Target, a DUF3037 domain-containing protein from Actinomycetes: MSHVFEYALLRAVPRQDRGEFMNVGVLLYCSAVDFLRCKTHVDEDRLRALDPRIDLELLHDSLKLWCGACDGSTEAQVRETSLGQRFRWLTAPRSTLLQTSPTHTGRTTSPERDLDRLWRTLVLPPE

Starting binder, a 64-residue minibinder: QQYKFTPAERAANLEIEKAKFKEGYKAAMKLNKEFGASDKDVDEDRKIRVATDAAFDRLIAALQ

The two are predicted to dock like this:
Amino acid sequence: MSHVFEYALLRAVPRQDRGEFMNVGVLLYCSAVDFLRCKTHVDEDRLRALDPRIDLELLHDSLKLWCGACDGSTEAQVRETSLGQRFRWLTAPRSTLLQTSPTHTGRTTSPERDLDRLWRTLVLPPE
Amino acid sequence: QQYKFTPAERAANLEIEKAKFKEGYKAAMKLNKEFGASDKDVDEDRKIRVATDAAFDRLIAALQ
Repeated sequence: MSHVFEYALLRAVPRQDRGEFMNVGVLLYCSAVDFLRCKTHVDEDRLRALDPRIDLELLHDSLKLWCGACDGSTEAQVRETSLGQRFRWLTAPRSTLLQTSPTHTGRTTSPERDLDRLWRTLVLPPE
Repeated sequence: QQYKFTPAERAANLEIEKAKFKEGYKAAMKLNKEFGASDKDVDEDRKIRVATDAAFDRLIAALQ
């Protein structure tokens, strides 16, 4: 049985005014099976080459907040909210160091496999 | 060549990030009310915002 899913890339944007970014993760939501998860990968050397003054600890802390919001592990009050509301909150447009791409949709029979596939193809270095 | 931030600089960076985060969310919440979002939807948005603010405050406090 296939279900609709939505995903967005997580982007590190060292300077908002330049608009340059690197993909550092994927966030995937599938309401039909109560699935909301993210997977991340931060290539710090490439980010430092993009901006030598990037605050990588801020980036890692922000990624912990994003991934923690998915399952509510960082804040108990978040566990009281719907996954759809969390996804909309996580993907809202922002001017922060960690941002998201526009949301994309697709169909899935396994959100876990599609999350891994998107992470491998869009976030990890190409093979 | 790595640039290292002092704890005070990292706290300042977190405060700026928190402020940017709150600014966008505040505007979105105002629009949700204008378009007839239910009281439950508004309350869930508030809970997520408060939890996020608390998480930033904990990170900042850990650098003090």

The target site combines hydrophobic residues (L58, L65, W66, W89), an acidic patch (D55, E57, D61) and loops around S82 and T96 that offer backbone hydrogen bonds. The binder faces it with an N-terminal loop and two helices. All structures and binding effects described here are inferred by computation, not measured.

Each trial is compared with the parent sequence, the best design so far, which is initially the starting binder. Changes always refer to the binder and carry forward only when a variant comes out ahead.

## Trial 1: E44T

E44, in helix 2, lies against target T81 and Q85 and hydrogen-bonds to S82, including its backbone. What does E44T do?

Prediction: The variant comes out behind, and it cannot be placed reliably on the target. Threonine may be a poor substitute for a carboxylate as a hydrogen-bond acceptor at this loop.

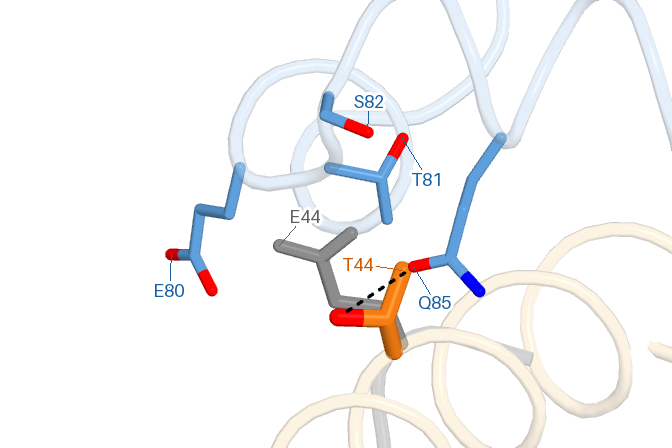
E44T beside target E80, T81, S82 and Q85, with the old side chain gray, the new one orange and target residues blue. Only one of the repeated predictions is pictured each time, with dashes for its possible hydrogen bonds; the text follows the consensus of the predictions, so the two can differ.

## Trial 2: R58H+L59A

Near the end of helix 2, R58 forms a salt bridge with target E75, and L59 rests on target D61. How does R58H+L59A fare?

Prediction: It comes out about level with the parent sequence. Neither new residue keeps a steady contact, and binder A55 and F56 lose touch with target L65. This end of the helix seems to contribute little.

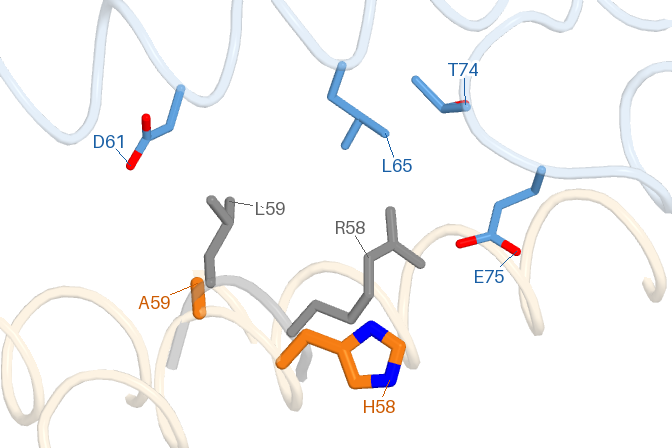
R58H+L59A with target D61, L65, T74 and E75.

## Trial 3: N13Y

N13, in helix 1, hydrogen-bonds to target D55. What follows when N13Y replaces its amide with an aromatic ring?

Prediction: Tyrosine comes out behind, with no dependable model of the complex. The ring may be too bulky to reproduce the hydrogen bond of the compact asparagine.

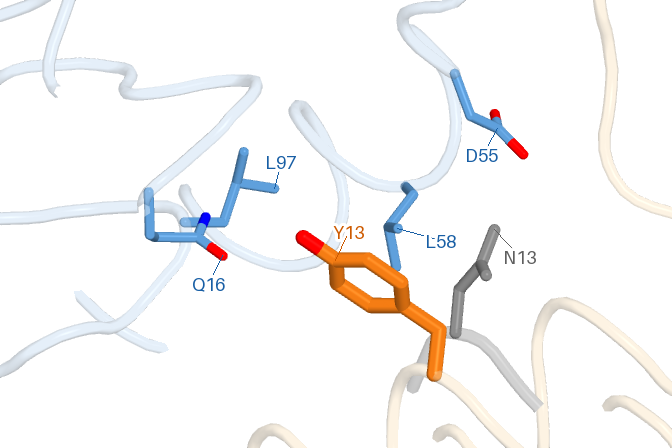
N13Y with target Q16, D55, L58 and L97.

## Trial 4: Y3H

In the N-terminal loop, Y3 both leans on target R53 and hydrogen-bonds to it. Where does Y3H leave the design?

Prediction: The result is roughly a tie. H3 still touches target R53 but makes no hydrogen bond, and binder F5 loses its contact with that arginine. These interactions are probably peripheral.

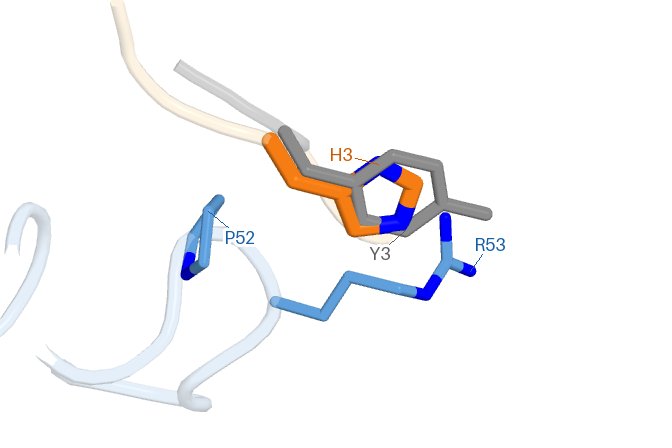
Y3H beside target P52 and R53.

## Trial 5: D41L

D41, in helix 2, only grazes target Q85. What is the effect of making it hydrophobic with D41L?

Prediction: The design comes out far behind, and its binding arrangement is uncertain. The faint original contact does not explain so large a drop.

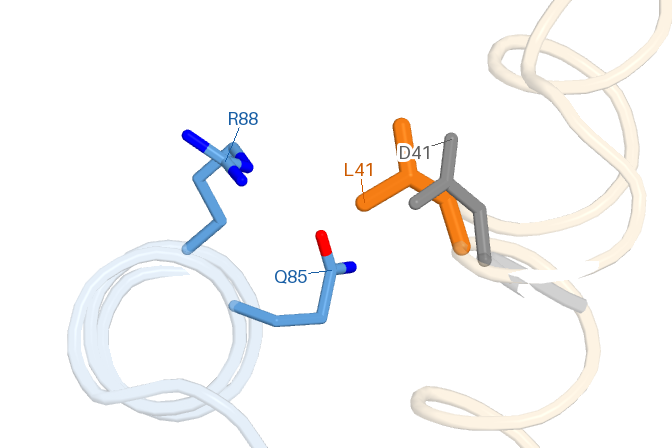
D41L with target Q85 and R88.

## Trial 6: E17N

E17, in helix 1, sits against target L58, T96 and L97 and hydrogen-bonds to the L97 backbone. How does the shorter, neutral side chain of E17N compare?

Prediction: Asparagine comes out far behind, and no trustworthy bound structure emerges. Glutamate probably has both the length to lie along these residues and a charged tip suited to the backbone.

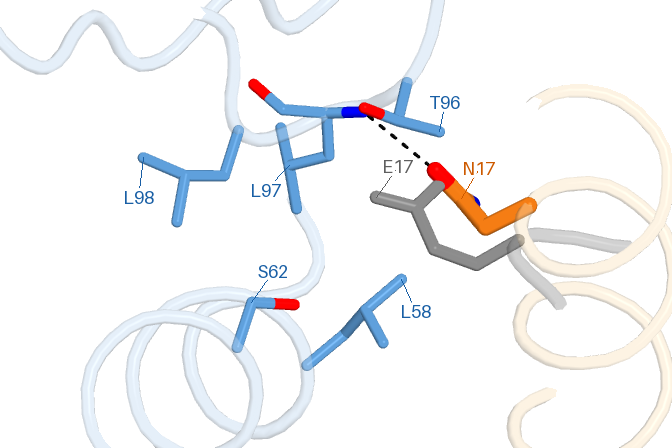
E17N among target L58, S62, T96, L97 and L98.

## Trial 7: Y25I

The ring of Y25, in helix 1, meets target W89. What happens with the aliphatic side chain of Y25I?

Prediction: The two versions come out about even. I25 also meets target W89, although binder F5 loses target R53 and binder A55 loses target L65. Nonpolar surface appears sufficient here, with or without a ring.

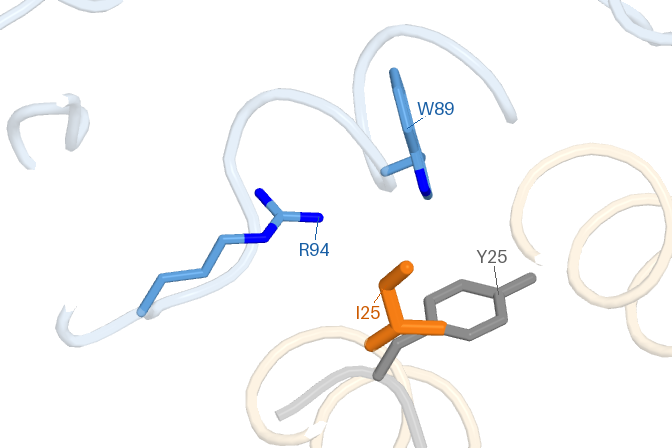
Y25I beside target W89 and R94.

## Trial 8: K47Y+A54V

In helix 2, K47 forms a salt bridge with target E80 and touches T81, while A54 just brushes target E75. What does K47Y+A54V do?

Prediction: The pair comes out far behind, without a reliable placement on the target. Losing the salt bridge is a plausible cause, but valine is also less suited to a helix than alanine, and the effects cannot be separated.

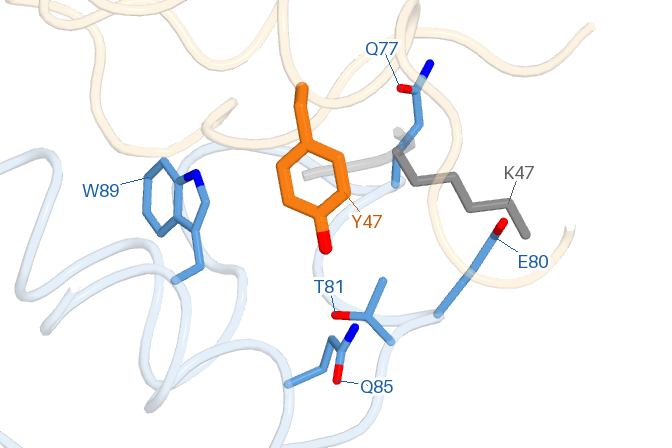
K47Y, with the variant laid onto the earlier design's pose, near target Q77, E80, T81, Q85 and W89.

## Trial 9: K20I

K20, in helix 1, lies along target T96. How does the design respond to K20I?

Prediction: It comes out behind, and the new contacts cannot be assigned with confidence. A long, flexible side chain with a polar tip may suit this target loop better than a branched hydrocarbon.

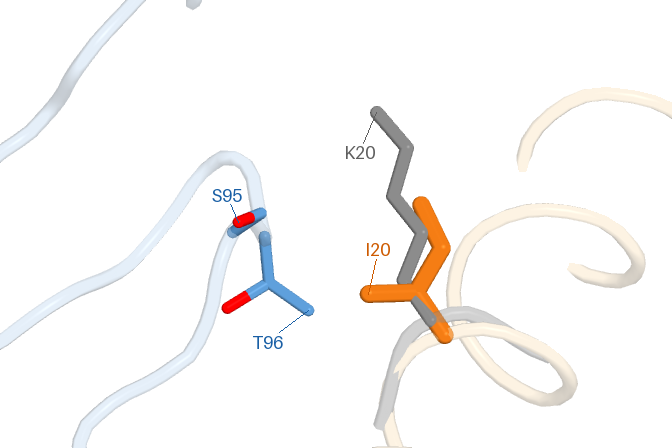
K20I next to target S95 and T96.

## Trial 10: E44D

E44, in helix 2, touches target T81 and Q85 and hydrogen-bonds to S82. E44D keeps the charge and shortens the side chain by one carbon. What is the result?

Prediction: Aspartate comes out far ahead, and E44D enters the parent sequence. D44 keeps the contacts with target T81 and Q85 and the bond to the S82 backbone, though not the other bond to S82. Elsewhere, binder F21 gains a backbone hydrogen bond with target R94, and binder F5 loses target R53 and I54. Since threonine falls behind here, the likely preference is for a short carboxylate, which may let the helix settle closer to the loop.

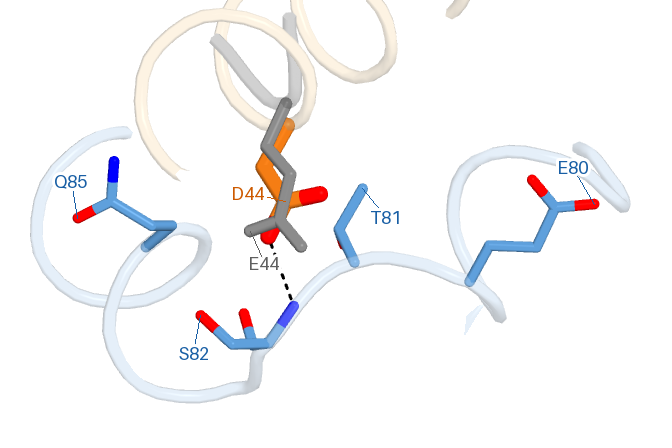
E44D with target E80, T81, S82 and Q85.

## Trial 11: E17M+D44A

E17 in helix 1 hydrogen-bonds to the target backbone at L97, and D44 in helix 2 does so at target S82. How does the nonpolar pair E17M+D44A fare?

Prediction: This variant comes out far behind and has no well-defined bound position. Neither new side chain can stand in for a carboxylate in those bonds, which probably explains the drop, though each change's share is unknown.

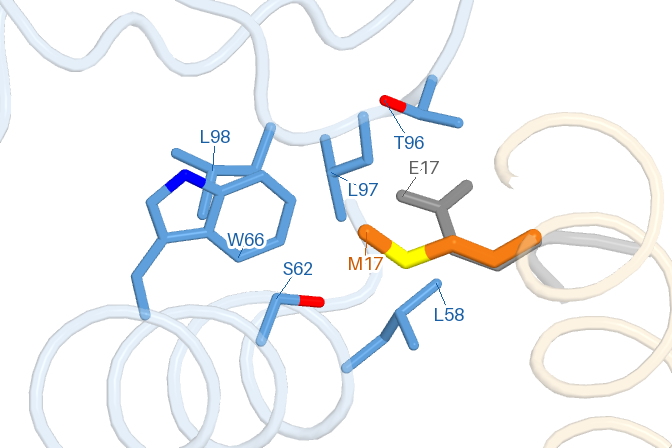
E17M among target L58, S62, W66, T96, L97 and L98.

## Trial 12: K40E

K40, in helix 2, makes only glancing contact with target E80, T81 and S82. What does reversing its charge with K40E do?

Prediction: The reversal comes out behind. E40 has no steady partner, and the backbone hydrogen bond between binder F21 and target R94 disappears. Repulsion from target E80 is a reasonable explanation, since charges interact without touching.

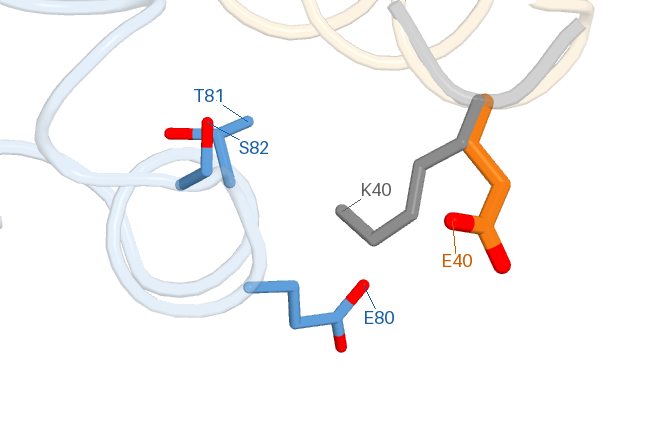
K40E near target E80, T81 and S82.

## Trial 13: E17N

With D44 in the parent sequence, E17 still contacts target L58, T96 and L97 and bonds to the L97 backbone. How does E17N do in this setting?

Prediction: Again it comes out far behind. N17 keeps the backbone bond and the contact with target L58, but no longer packs against T96 or L97. The hydrogen bond alone seems insufficient, suggesting that glutamate's length or charge also matters.

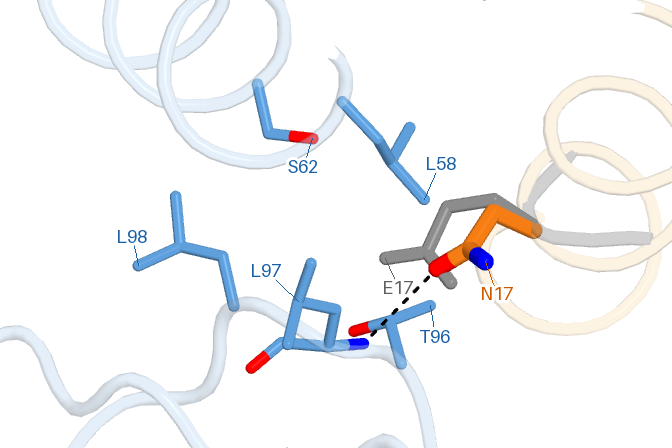
E17N with target L58, S62, T96, L97 and L98.

## Trial 14: R49Y

R49, in helix 2, has no consistent contact with the target. What comes of R49Y?

Prediction: Tyrosine comes out ahead and is carried forward. Y49 lightly touches target W89, binder K20 gains a hydrogen bond to the target S95 backbone, and binder F5 regains target I54. Binder F21 loses its bond with target R94, and binder I48 loses target Q85. The ring may help cover the tryptophan, but the contact is so light that the benefit could be indirect.

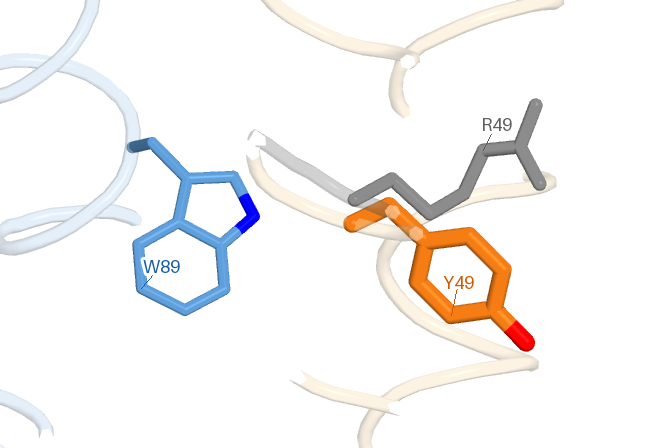
R49Y beside target W89.

## Trial 15: R10K

In the current parent sequence, R10 of helix 1 forms salt bridges with target D55, E57 and D61. How does R10K compare?

Prediction: Lysine comes out about level, so arginine stays. K10 bridges only to target E57, which suggests that a positive charge near the acidic patch matters more than the full network.

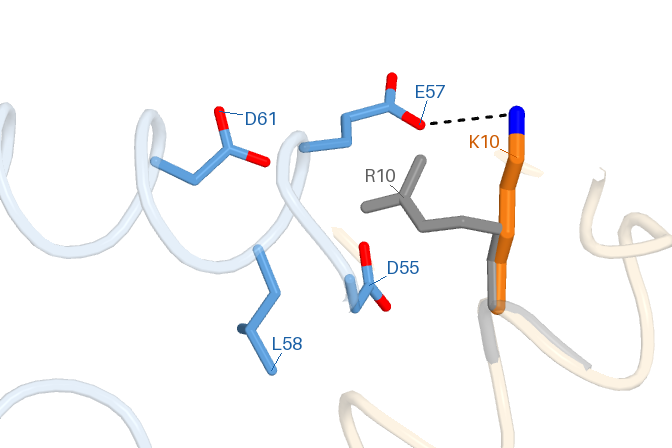
R10K with target D55, E57, L58 and D61.

## Trial 16: D41V

D41, in helix 2, now rests against target Q85. What does D41V do?

Prediction: The variant comes out neither ahead nor behind, and is not kept. V41 still touches target Q85. Binder N32 gains a hydrogen bond and binder D45 a salt bridge with target R88, while binder K40 bonds to the target E80 backbone. The charge at position 41 thus seems dispensable here. The earlier drop with leucine may reflect its shape or the different parent sequence.

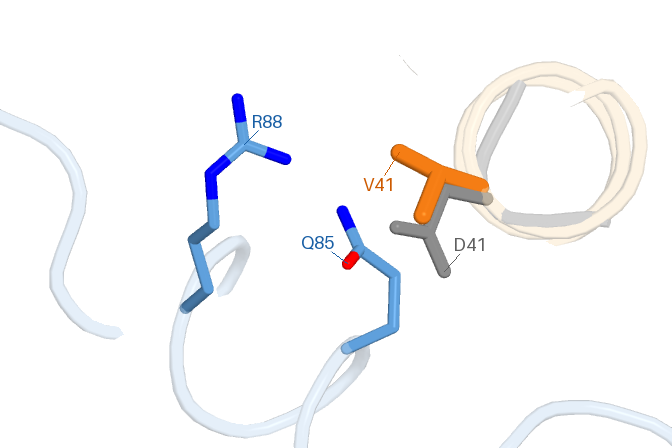
D41V near target Q85 and R88.

## Trial 17: F21I+V50T

F21, in helix 1, contacts target W66, R94 and T96, while V50, in helix 2, skims target Q77. Where does F21I+V50T land?

Prediction: The pair comes out ahead, and both changes join the parent sequence. I21 sits against target W89 and T96, and T50 still only skims target Q77. Isoleucine may fit well beside W89, but neither change is tested alone, so neither can take the credit.

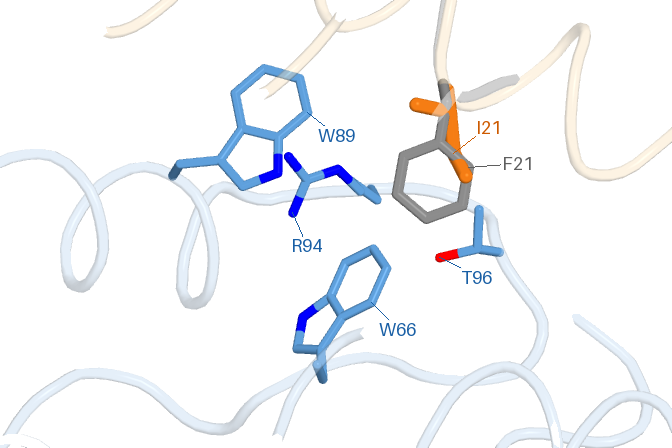
F21I among target W66, W89, R94 and T96.

## Trial 18: R10S+Y49I

R10 in helix 1 pairs with target D55, E57 and D61, and Y49 in helix 2 now lies against target W89. What is the effect of R10S+Y49I?

Prediction: The combination comes out behind. S10 has no steady contact, whereas I49 still meets target W89 and binder I21 gains target W66. Losing the positive charge is a likely contributor, although losing the tyrosine ring may also count.

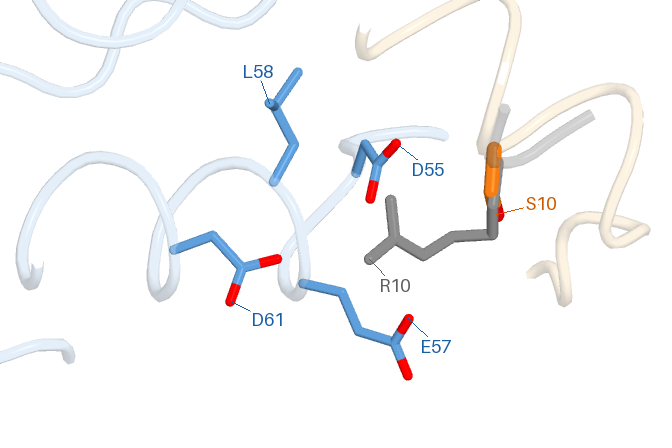
R10S with target D55, E57, L58 and D61.

## Trial 19: Q2Y+D41T

Q2, in the N-terminal loop, touches target R48, and D41, in helix 2, touches target Q85. How does Q2Y+D41T fare?

Prediction: It comes out about even and is not carried forward. Y2 keeps the contact with target R48, T41 only brushes target Q85, and binder K40 gains a hydrogen bond to the target E80 backbone. Both changes appear tolerated, unless their effects cancel.

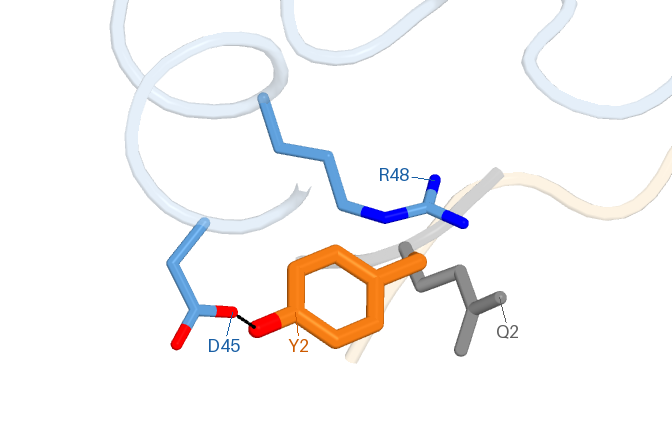
Q2Y near target D45 and R48.

## What this target wants from a binder

The best design carries F21I+E44D+R49Y+V50T. It comes out far ahead of the starting binder in the prediction, and its interface is modelled with confidence.

Its sequence: QQYKFTPAERAANLEIEKAKIKEGYKAAMKLNKEFGASDKDVDDDRKIYTATDAAFDRLIAALQ

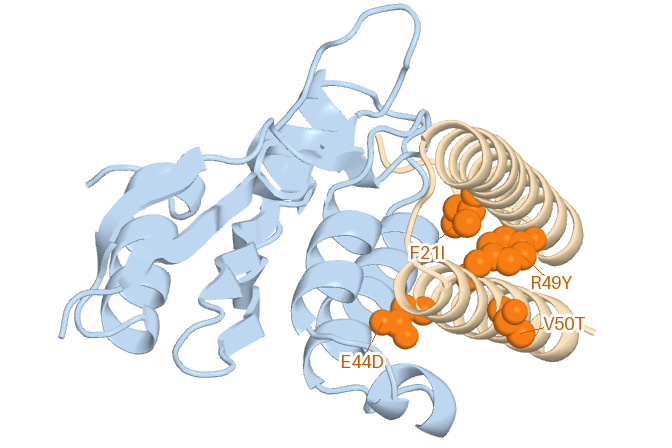
The whole final complex, with the target pale blue, the binder pale orange and the side chains that differ from the start as orange spheres.

The predictions most clearly favor acidic binder residues that reach the backbone of the target's loops, each at the appropriate length. Position 17 prefers glutamate, which bonds to target L97 and lies along L58 and T96. Position 44 prefers the shorter aspartate, which bonds to target S82.

Around target W89, the favored design offers nonpolar surface from binder I21, Y25, I48 and Y49. Isoleucine serves about as well as tyrosine at 25, and tyrosine is preferred to arginine at 49. The support for I21 comes only in combination with T50, and position 48 is untested.

The predictions also favor positive charge facing the target's acids: arginine or lysine at binder position 10, and lysine at 40 and probably 47, near target E80. Binder N13 and K20 are worth keeping for their modelled hydrogen bonds to target D55 and the S95 backbone. Binder positions 2, 3, 58 and 59 appear more forgiving.

The changes to avoid, by these predictions, are asparagine at 17, threonine at 44, a bulky ring at 13, isoleucine at 20 and a negative charge at 40. Leucine at 41 is also a risk, although valine and threonine are tolerated there in later parent sequences.